The target was the bifunctional 4-hydroxy-2-oxoglutarate aldolase/2-dehydro-3-deoxy-phosphogluconate aldolase from Bacteroidota.

Target sequence: MTQHEIAALVKQTGFMPLFTHTDVTVCKNVLKASYDAGVRLFEFTNRNENSFDIFIELRKYCSQSLPGMILGIGTIKNGQQAEQFIHAGADFLISPLINHEIHEVSSKHKKLWMPGCATPSDIGMAENWGINIVKIFPAKQLGGPAFIKAVKAVFPNMQFMTTGGVEPTQDDISSWFKSGVAAVGIGSQLFPPDWLADNQYEKVTEHVKNIIGYIDNARK

Starting minibinder sequence: SVDPVDDPIPRVMRLASKLHLQGASLEEMKAELRELLDRYNREHPDGAPAGATEEQRRRSKANQREIRRILETAESVDELFEQLRALYLQ

Structure prediction before any mutation:
């Protein structure tokens, strides 16, 4: 898929689950459980020493077992990391920051990059580079839905994905979408460690299905 | 059962990435990747680890031949990774 098609899919689904773990089997099982719930956009995050090795395995697992899964990489902090994961087959890139070197690398390879923004200056910089979708991180601490309403008034053509403190409830998800976000990113609260340790991946699937339902309701 | 990780492609992808991050030239990368395959063949003369099925052995041998063809024809680092990735994701 092209970077434009992936960006459109983010807006269409409104949902970006994110996850990392040091055990590749746990990562595969989380991907499978999410896929069974209907997820087709997934962010693995580059947070562990072995994350690159795991991503190589997950890329192949998706191709062989999860047709149509769009697998991206998060926590990209420099151009070298961006290029490394693009070479390994990342479908898109997400950062907790905005950095011109990453923009150059993603543009060269025609890959979607969603920079992390926390201020109007960050959002404005992304807009000036021709970026049309950004991550607001850490969204709750920045002021929640009220922050989104404020920046959307100044950047009406920018699409916002909020990550950090999004609660997996109908009420909280509805408040984000009423503020005008294109999508929400949800991580640890989708994948309770107790469920993973106890191999309760059917519970993960049901939980993710419920959250998709909350998003669908919020956007009606 | 024999895991697809015993196939040499994941090792080739990991080494290629490591060498590139260390600033190796394309020709240096190709030389090291050929040595990886040569060592793999010395360790596994039948093309795959003991216990591999005949299908896994055929797939491993086919993949090794294709990697060697890629190393011969790729003209840039980006082309090298593009072709290795296409093989890996089959």
């Amino acid at each position: 898929m092209t970077q434009h098609e992936i960006a459109a899919l983010v807006k269409q689904t409104g949902f970006m689950p994110l996850f990392t773990h040091t055990d590749v089997t746990v990562c595969k099982n989380v991907l499978k459980a999410s896929y069974d719930a209907g997820v087709r956009l997934f962010e693995f995050t580059n947070r562990n020493e072995n994350s690159f090795d795991i991503f190589i395995e997950l890329r192949k697992y998706c191709s062989q077992s999860l047709p149509g899964m769009i697998l991206g990489i998060g926590t990209i902090k420099n151009g070298q990391q961006a290029e490394q994961f693009i070479h390994a087959g990342a479908d898109f890139l997400i950062s907790p920051l905005i950095n011109h070197e990453i923009h150059e690398v993603s543009s060269k390879h025609k890959k979607l990059w969603m920079p992390g923004c926390a201020t109007p200056s960050d959002i404005g910089m992304a807009e000036n580079w021709g970026i049309n979708i950004v991550k607001i991180f850490p969204a709750k601490q920045l002021g929640g839905p009220a922050f989104i309403k404020a920046v959307k008034a100044v950047f009406p053509n920018m699409q916002f994905m909020t990550t950090g403190g999004v609660e997996p409830t109908q009420d909280d998800i509805s408040s984000w979408f009423k503020s005008g976000v294109a999508a929400v990113g949800i991580g640890s609260q989708l994948f309770p460690p107790d469920w993973l340790a106890d191999n309760q991946y059917e519970k993960v699937t049901e939980h993710v299905k419920n959250i998709i339902g909350y998003i669908d309701n919020a956007r009606k | 059962s024999v895991d697809p990780v015993d196939d040499p492609i994941p090792r080739v992808m990991r080494l290629a990435s490591k060498l590139h991050l260390q600033g190796a030239s394309l020709e240096e990368m190709k030389a090291e990747l050929r040595e990886l395959l040569d060592r793999y063949n010395r360790e596994h003369p039948d093309g795959a680890p003991a216990g591999a099925t005949e299908e896994q052995r055929r797939r491993s041998k086919a993949n090794q031949r294709e990697i060697r063809r890629i190393l011969e024809t790729a003209e840039s680092v980006d082309e090298l990774f593009e072709q290795l990735r296409a093989l890996y994701l089959q």

All structures and effects on binding were predicted computationally, and none was measured.

The first variant, M13L+A48I, was predicted to bind more tightly than the starting binder. In helix 1, M13 had grazed target I56, H87 and A88, whereas leucine grazed only I56. Loop position 48 made no lasting target contact as either residue. Binder Y88 gained a hydrogen bond from its backbone to target K60, but neither swap could be credited alone. Both were kept in the template, the best design so far and the basis for further swaps.

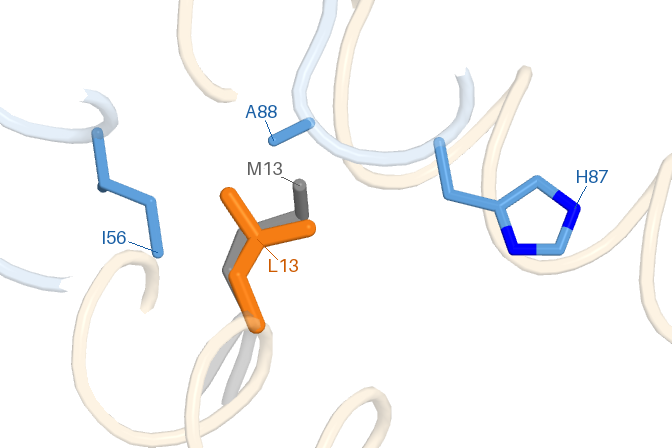
M13L with target I56, H87 and A88, showing the old side chain in gray, the new one in orange and target residues in blue. These views use one predicted model apiece and draw its polar contacts as dashes; some don't hold up in repeat predictions, and the text doesn't count them.

With S17A+Y88M, the modelled interface deteriorated sharply. Position 17 in helix 1 exchanged its packing against target F52 for Q84. In helix 4, methionine at 88 still lay against target I56 and K60 and also reached R59 and A88, but it could not replace the tyrosine's hydrogen bond to the I56 backbone. Binder D78 also lost its salt bridge to target K108. The lost polar contacts may have outweighed the added packing, although either swap could have been responsible.

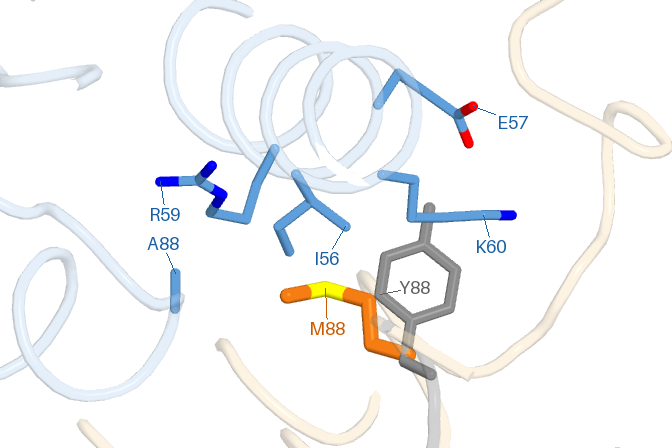
Y88M with target I56, E57, R59, K60 and A88.

R14Y was predicted to be strongly deleterious. In the template, this helix 1 arginine only brushed target F52, D53 and I56, and the tyrosine could not be placed reliably. With the acidic target residues D53 and E57 nearby, the loss of positive charge was a plausible cause.

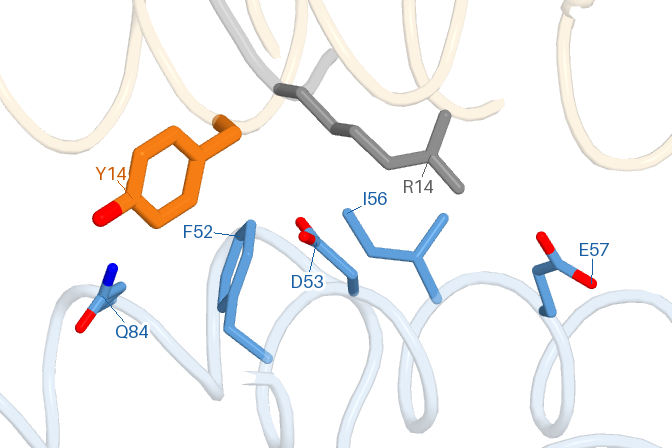
R14Y with target F52, D53, I56, E57 and Q84.

The S17V variant was predicted to bind much more weakly. Valine kept the serine's contact with target F52 and added Q84, while binder R14 settled against target I56. On helix 4, however, D78 lost its bonds to target H87 and K108, and binder R85 came away from target G89. A branched side chain at 17 may have shifted the way the two helices sat on the target.

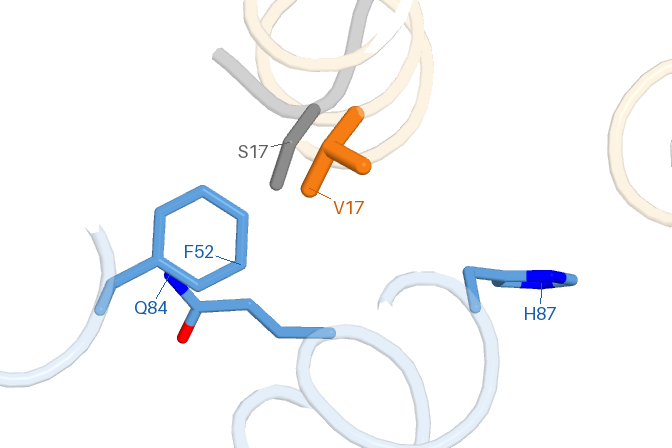
S17V beside target F52, Q84 and H87.

R85E caused a large deterioration of the modelled interface. The helix 4 arginine had hydrogen-bonded to the backbone of target H87 and rested against G89, where a target helix gives way to a loop. Glutamate had no dependable placement. Exposed carbonyls at the end of a helix generally favor a positive hydrogen-bond donor, which could explain the cost of reversing the charge.

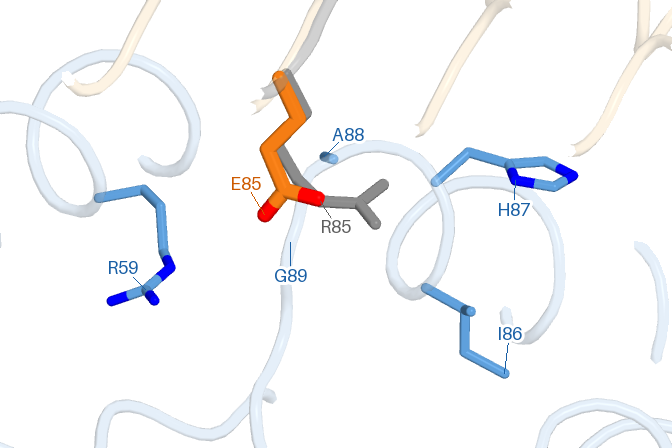
R85E with target R59, I86, H87, A88 and G89.

R65E was predicted to be neutral. Neither arginine nor glutamate at this helix 3 position engaged the target consistently, which probably explains why this charge reversal mattered so little. The swap was not carried forward.

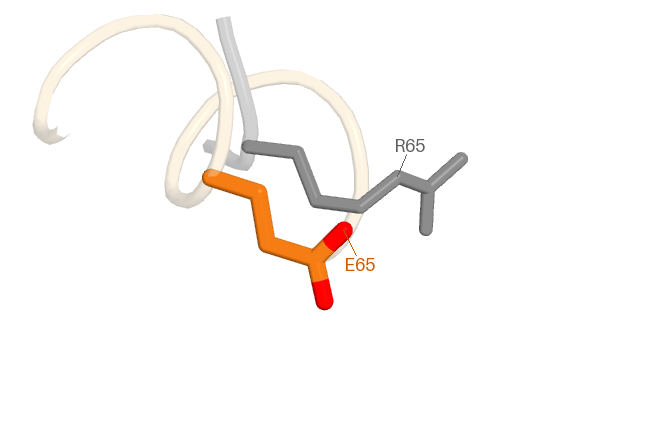
R65E, with no target residue near enough to be drawn.

For P10I, the prediction was weaker binding. The helix 1 proline had lightly touched target I56, and isoleucine made only glancing contact with I56 and K60. Binder R14 and R85 gained hydrogen bonds to the backbones of target D53 and I86, respectively, while the backbone of binder Y88 lost its bond to target K60. These mixed changes did not clearly explain the result.

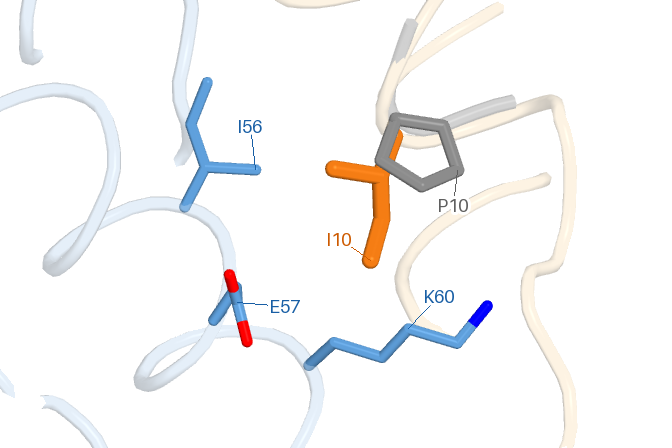
P10I near target I56, E57 and K60.

D7E was predicted to be beneficial. Neither acid at this helix 1 position held a contact with the target, but binder V2 now packed against target E57, and binder D6 formed a salt bridge with target K60. Binder Y88 lost its hydrogen bond to the target I56 backbone. The benefit therefore seemed indirect, perhaps arising from a repositioned binder N-terminus. D7E joined the template.

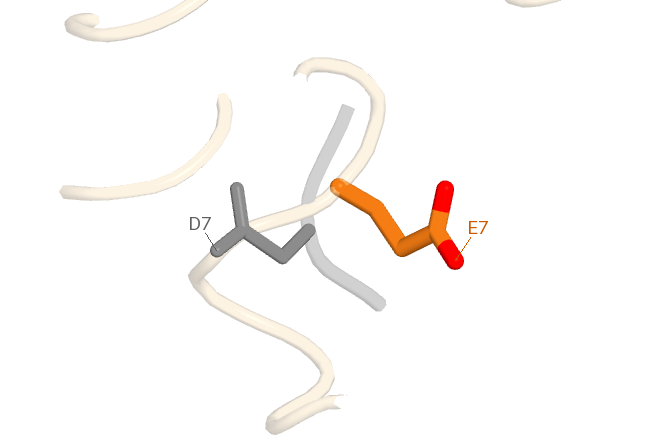
D7E, with no target residue within drawing range.

D6E+V77Y was predicted to bind far more weakly than the updated template. Glutamate at 6 preserved the salt bridge to target K60. In helix 4, V77 had skimmed target H87, whereas tyrosine found no stable partner. The hydrogen bond from binder H20 to target E83 disappeared, as did the salt bridge from binder D78 to target K108. The bulky ring may have disturbed its neighbors, but the swaps were not tested separately.

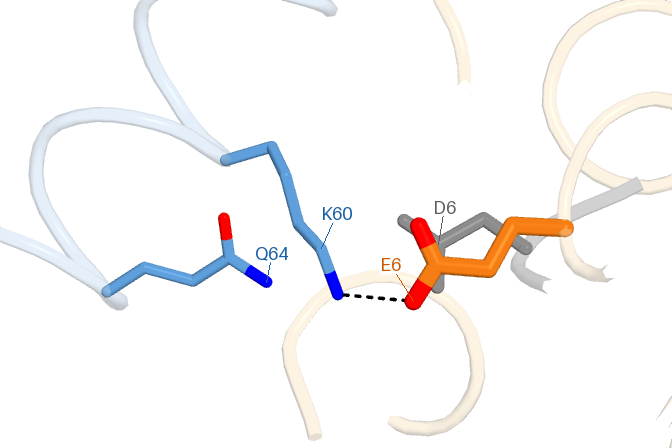
D6E with target K60 and Q64.

The modelled interface improved with P10V. Proline had no persistent target contact in this template, while valine packed against target I56. Binder R14 gained a salt bridge to target E57, and binder Y88 recovered its hydrogen bond to the target I56 backbone. Valine may have fitted this spot better than the larger isoleucine, although that swap had been made before D7E. P10V was added to the template.

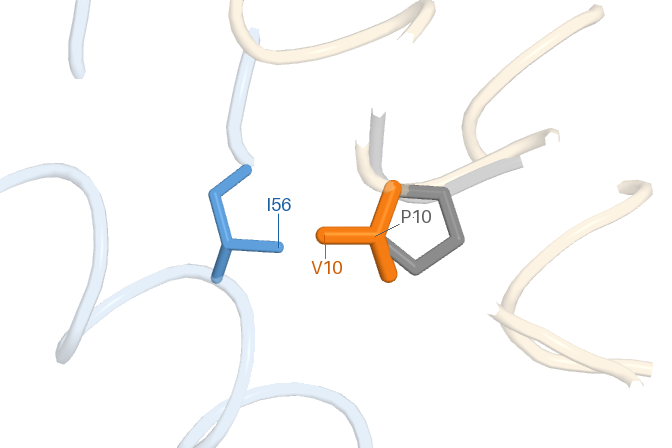
P10V beside target I56.

R85Y+L89E was predicted to be highly deleterious. In the template, R85 had engaged the target H87 backbone and G89. L89, also in helix 4, had lain against target R59 and K60, with its backbone hydrogen-bonded to target S63. Neither new residue could be positioned with confidence, so their separate effects remained unclear. Placing an acid near the two basic target residues was not enough to make this pair favorable.

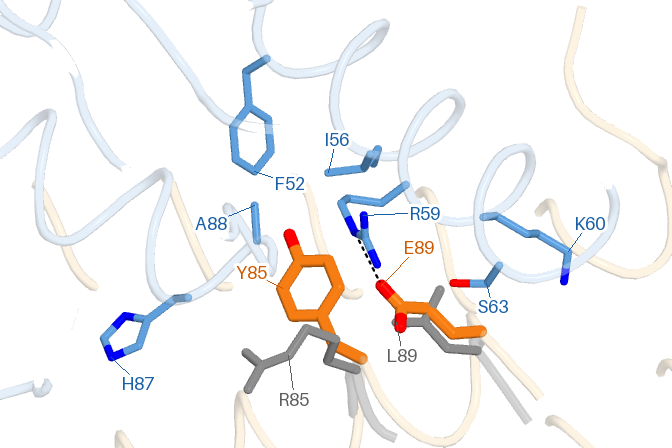
R85Y+L89E with target residues including R59, K60, S63 and H87.

R85E, repeated on the current template, was again predicted to bind much more weakly. This time glutamate could be placed, but it merely brushed target R59, H87, A88 and G89. The hydrogen bond to the H87 backbone and the close packing against G89 were gone, supporting the idea that this site favors a long, positive donor.

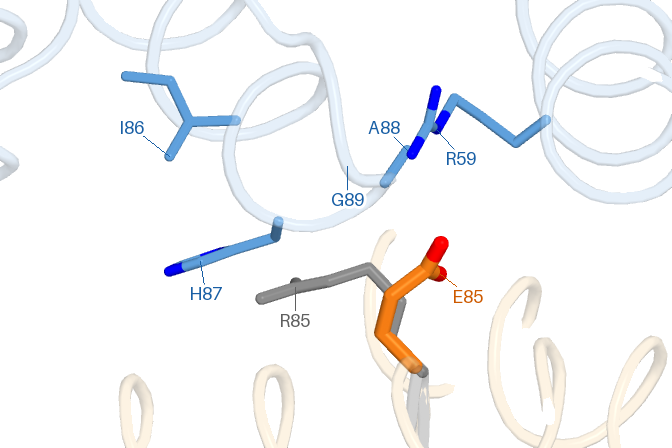
R85E among target R59, I86, H87, A88 and G89.

H20V made the modelled interface markedly worse. The helix 1 histidine had hydrogen-bonded to target E83, whereas the shorter, nonpolar valine made no sustained contact. Binder R14 also lost its salt bridge to target E57. Position 20 appeared to need a polar group with enough reach to meet the E83 carboxylate.

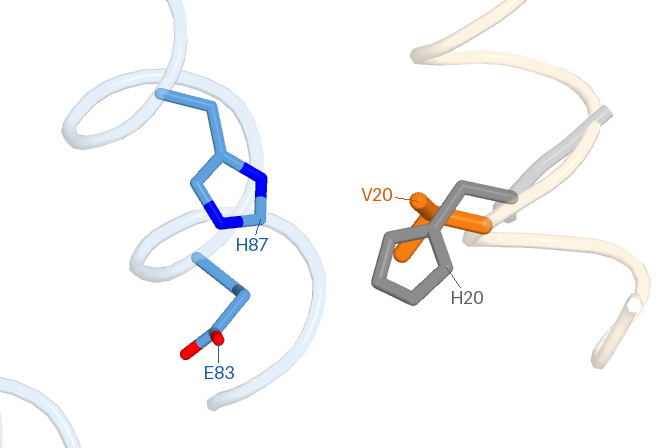
H20V with target E83 and H87.

Much weaker binding was predicted for S17K+D78Q. S17 had packed against target F52 and hydrogen-bonded to Q84, while binder D78 had formed a hydrogen bond with target H87 and a salt bridge with K108. The model gave no reliable arrangement for either replacement. Lysine may have been too large for the serine's site, and glutamine removed the charge that paired with K108, but their contributions could not be separated.

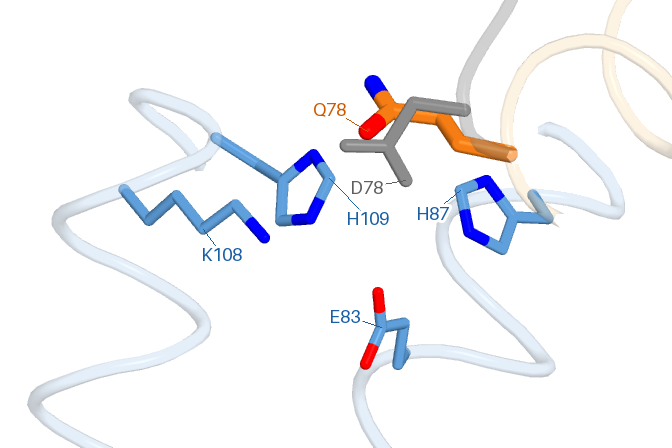
D78Q with target E83, H87, K108 and H109.

With L13R+H20N, the modelled interface deteriorated greatly. L13 had only grazed target F52 and I56, and arginine gained a hydrogen bond to the target A88 backbone. Asparagine at 20, though polar, lost the bond to target E83 and only skimmed E83 and H87. Binder V2 and R14 also lost their packing and salt bridge, respectively, with target E57, and binder V10 no longer packed against target I56. Whichever swap caused these losses, the new hydrogen bond apparently did not offset them.

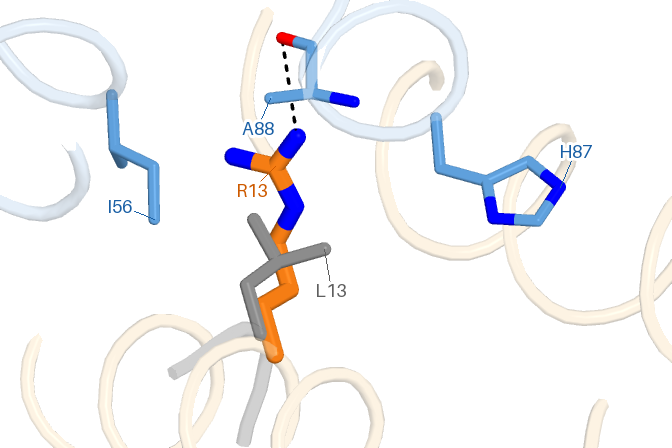
L13R near target I56, H87 and A88.

V10L+F81L was predicted to be severely deleterious. Both leucines kept the existing partners, target I56 for position 10 and target H87 for position 81 in helix 4. Binder D78 and R85 added packing against target H87 and A88, respectively. However, binder V2 left target E57, and the hydrogen bonds from binder H20 to target E83 and from binder Y88 to the target I56 backbone were lost. One or both changes in shape may have pulled these polar groups out of alignment.

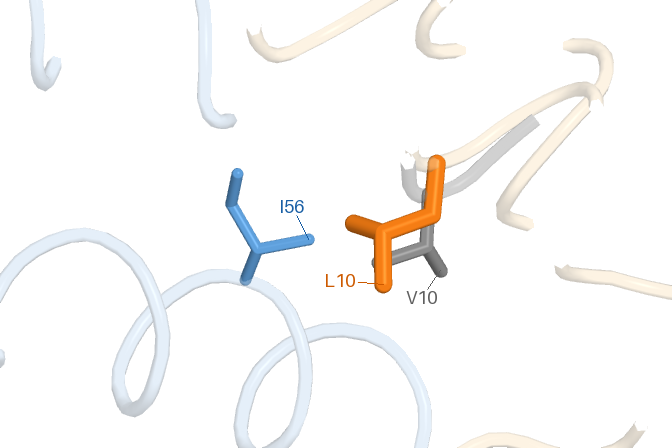
V10L beside target I56.

The D78L variant was predicted to bind far more weakly. Leucine removed the aspartate's close approach to the like-charged target E83, but it also gave up the bonds to target H87 and K108 and only grazed H109. On binder helix 1, V10, R14 and H20 lost their respective interactions with target I56, E57 and E83. The aspartate's polar contacts seemed to be worth more than any repulsion it incurred.

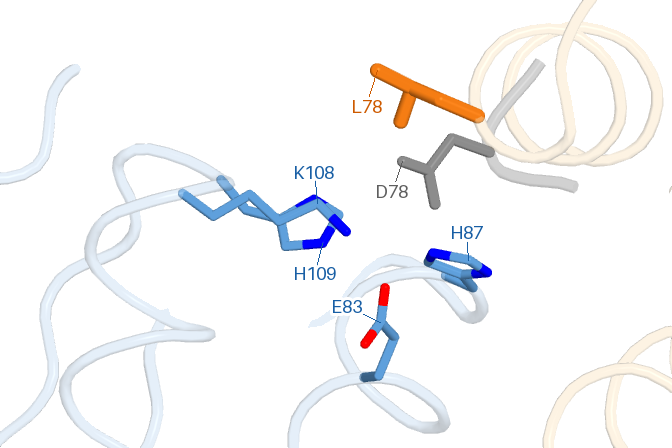
D78L with target E83, H87, K108 and H109.

The best design overall carried D7E+P10V+M13L+A48I. It was predicted to bind much more tightly than the starting binder, and its interface was modelled with confidence.

Final sequence: SVDPVDEPIVRVLRLASKLHLQGASLEEMKAELRELLDRYNREHPDGIPAGATEEQRRRSKANQREIRRILETAESVDELFEQLRALYLQ

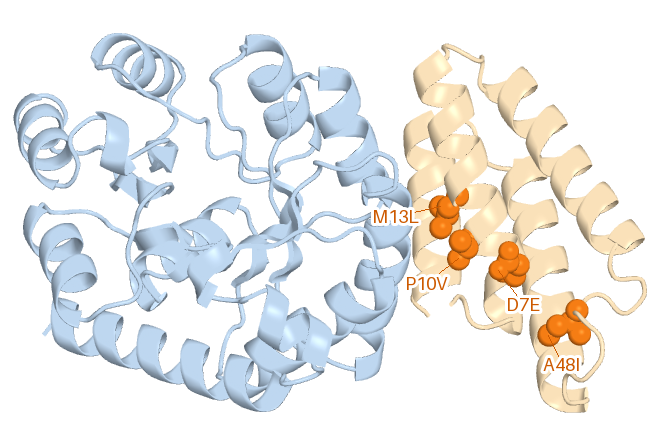
The whole final complex, with the target in pale blue, the binder in pale orange and the side chains changed by D7E+P10V+M13L+A48I as orange spheres.

Against this target, the predictions favored an interface carried by binder helices 1 and 4. On helix 1, they favored a compact valine at 10 against target I56, arginine at 14 between target D53 and E57, a small polar serine at 17 beside target F52 and Q84, and histidine at 20 reaching target E83. Binder V2 on target E57, an acid at 6 paired with target K60, and binder L21 on target Q80 and Q84 completed this side, though none was tested alone. Glutamate at 7 appeared to help indirectly.

On helix 4, the predictions favored aspartate at 78 for target H87 and K108, and arginine at 85 for the target H87 backbone and G89. The best design also kept phenylalanine at 81 against target H87, tyrosine at 88 for both packing and hydrogen bonding at target I56 and K60, and leucine at 89 along target R59 and K60. These three positions were changed only in paired swaps, so their requirements were less certain. The predictions argued against removing or reversing the charges at 14, 78 and 85, enlarging position 17, going beyond valine in size at 10, and trading established polar contacts for extra hydrophobic packing.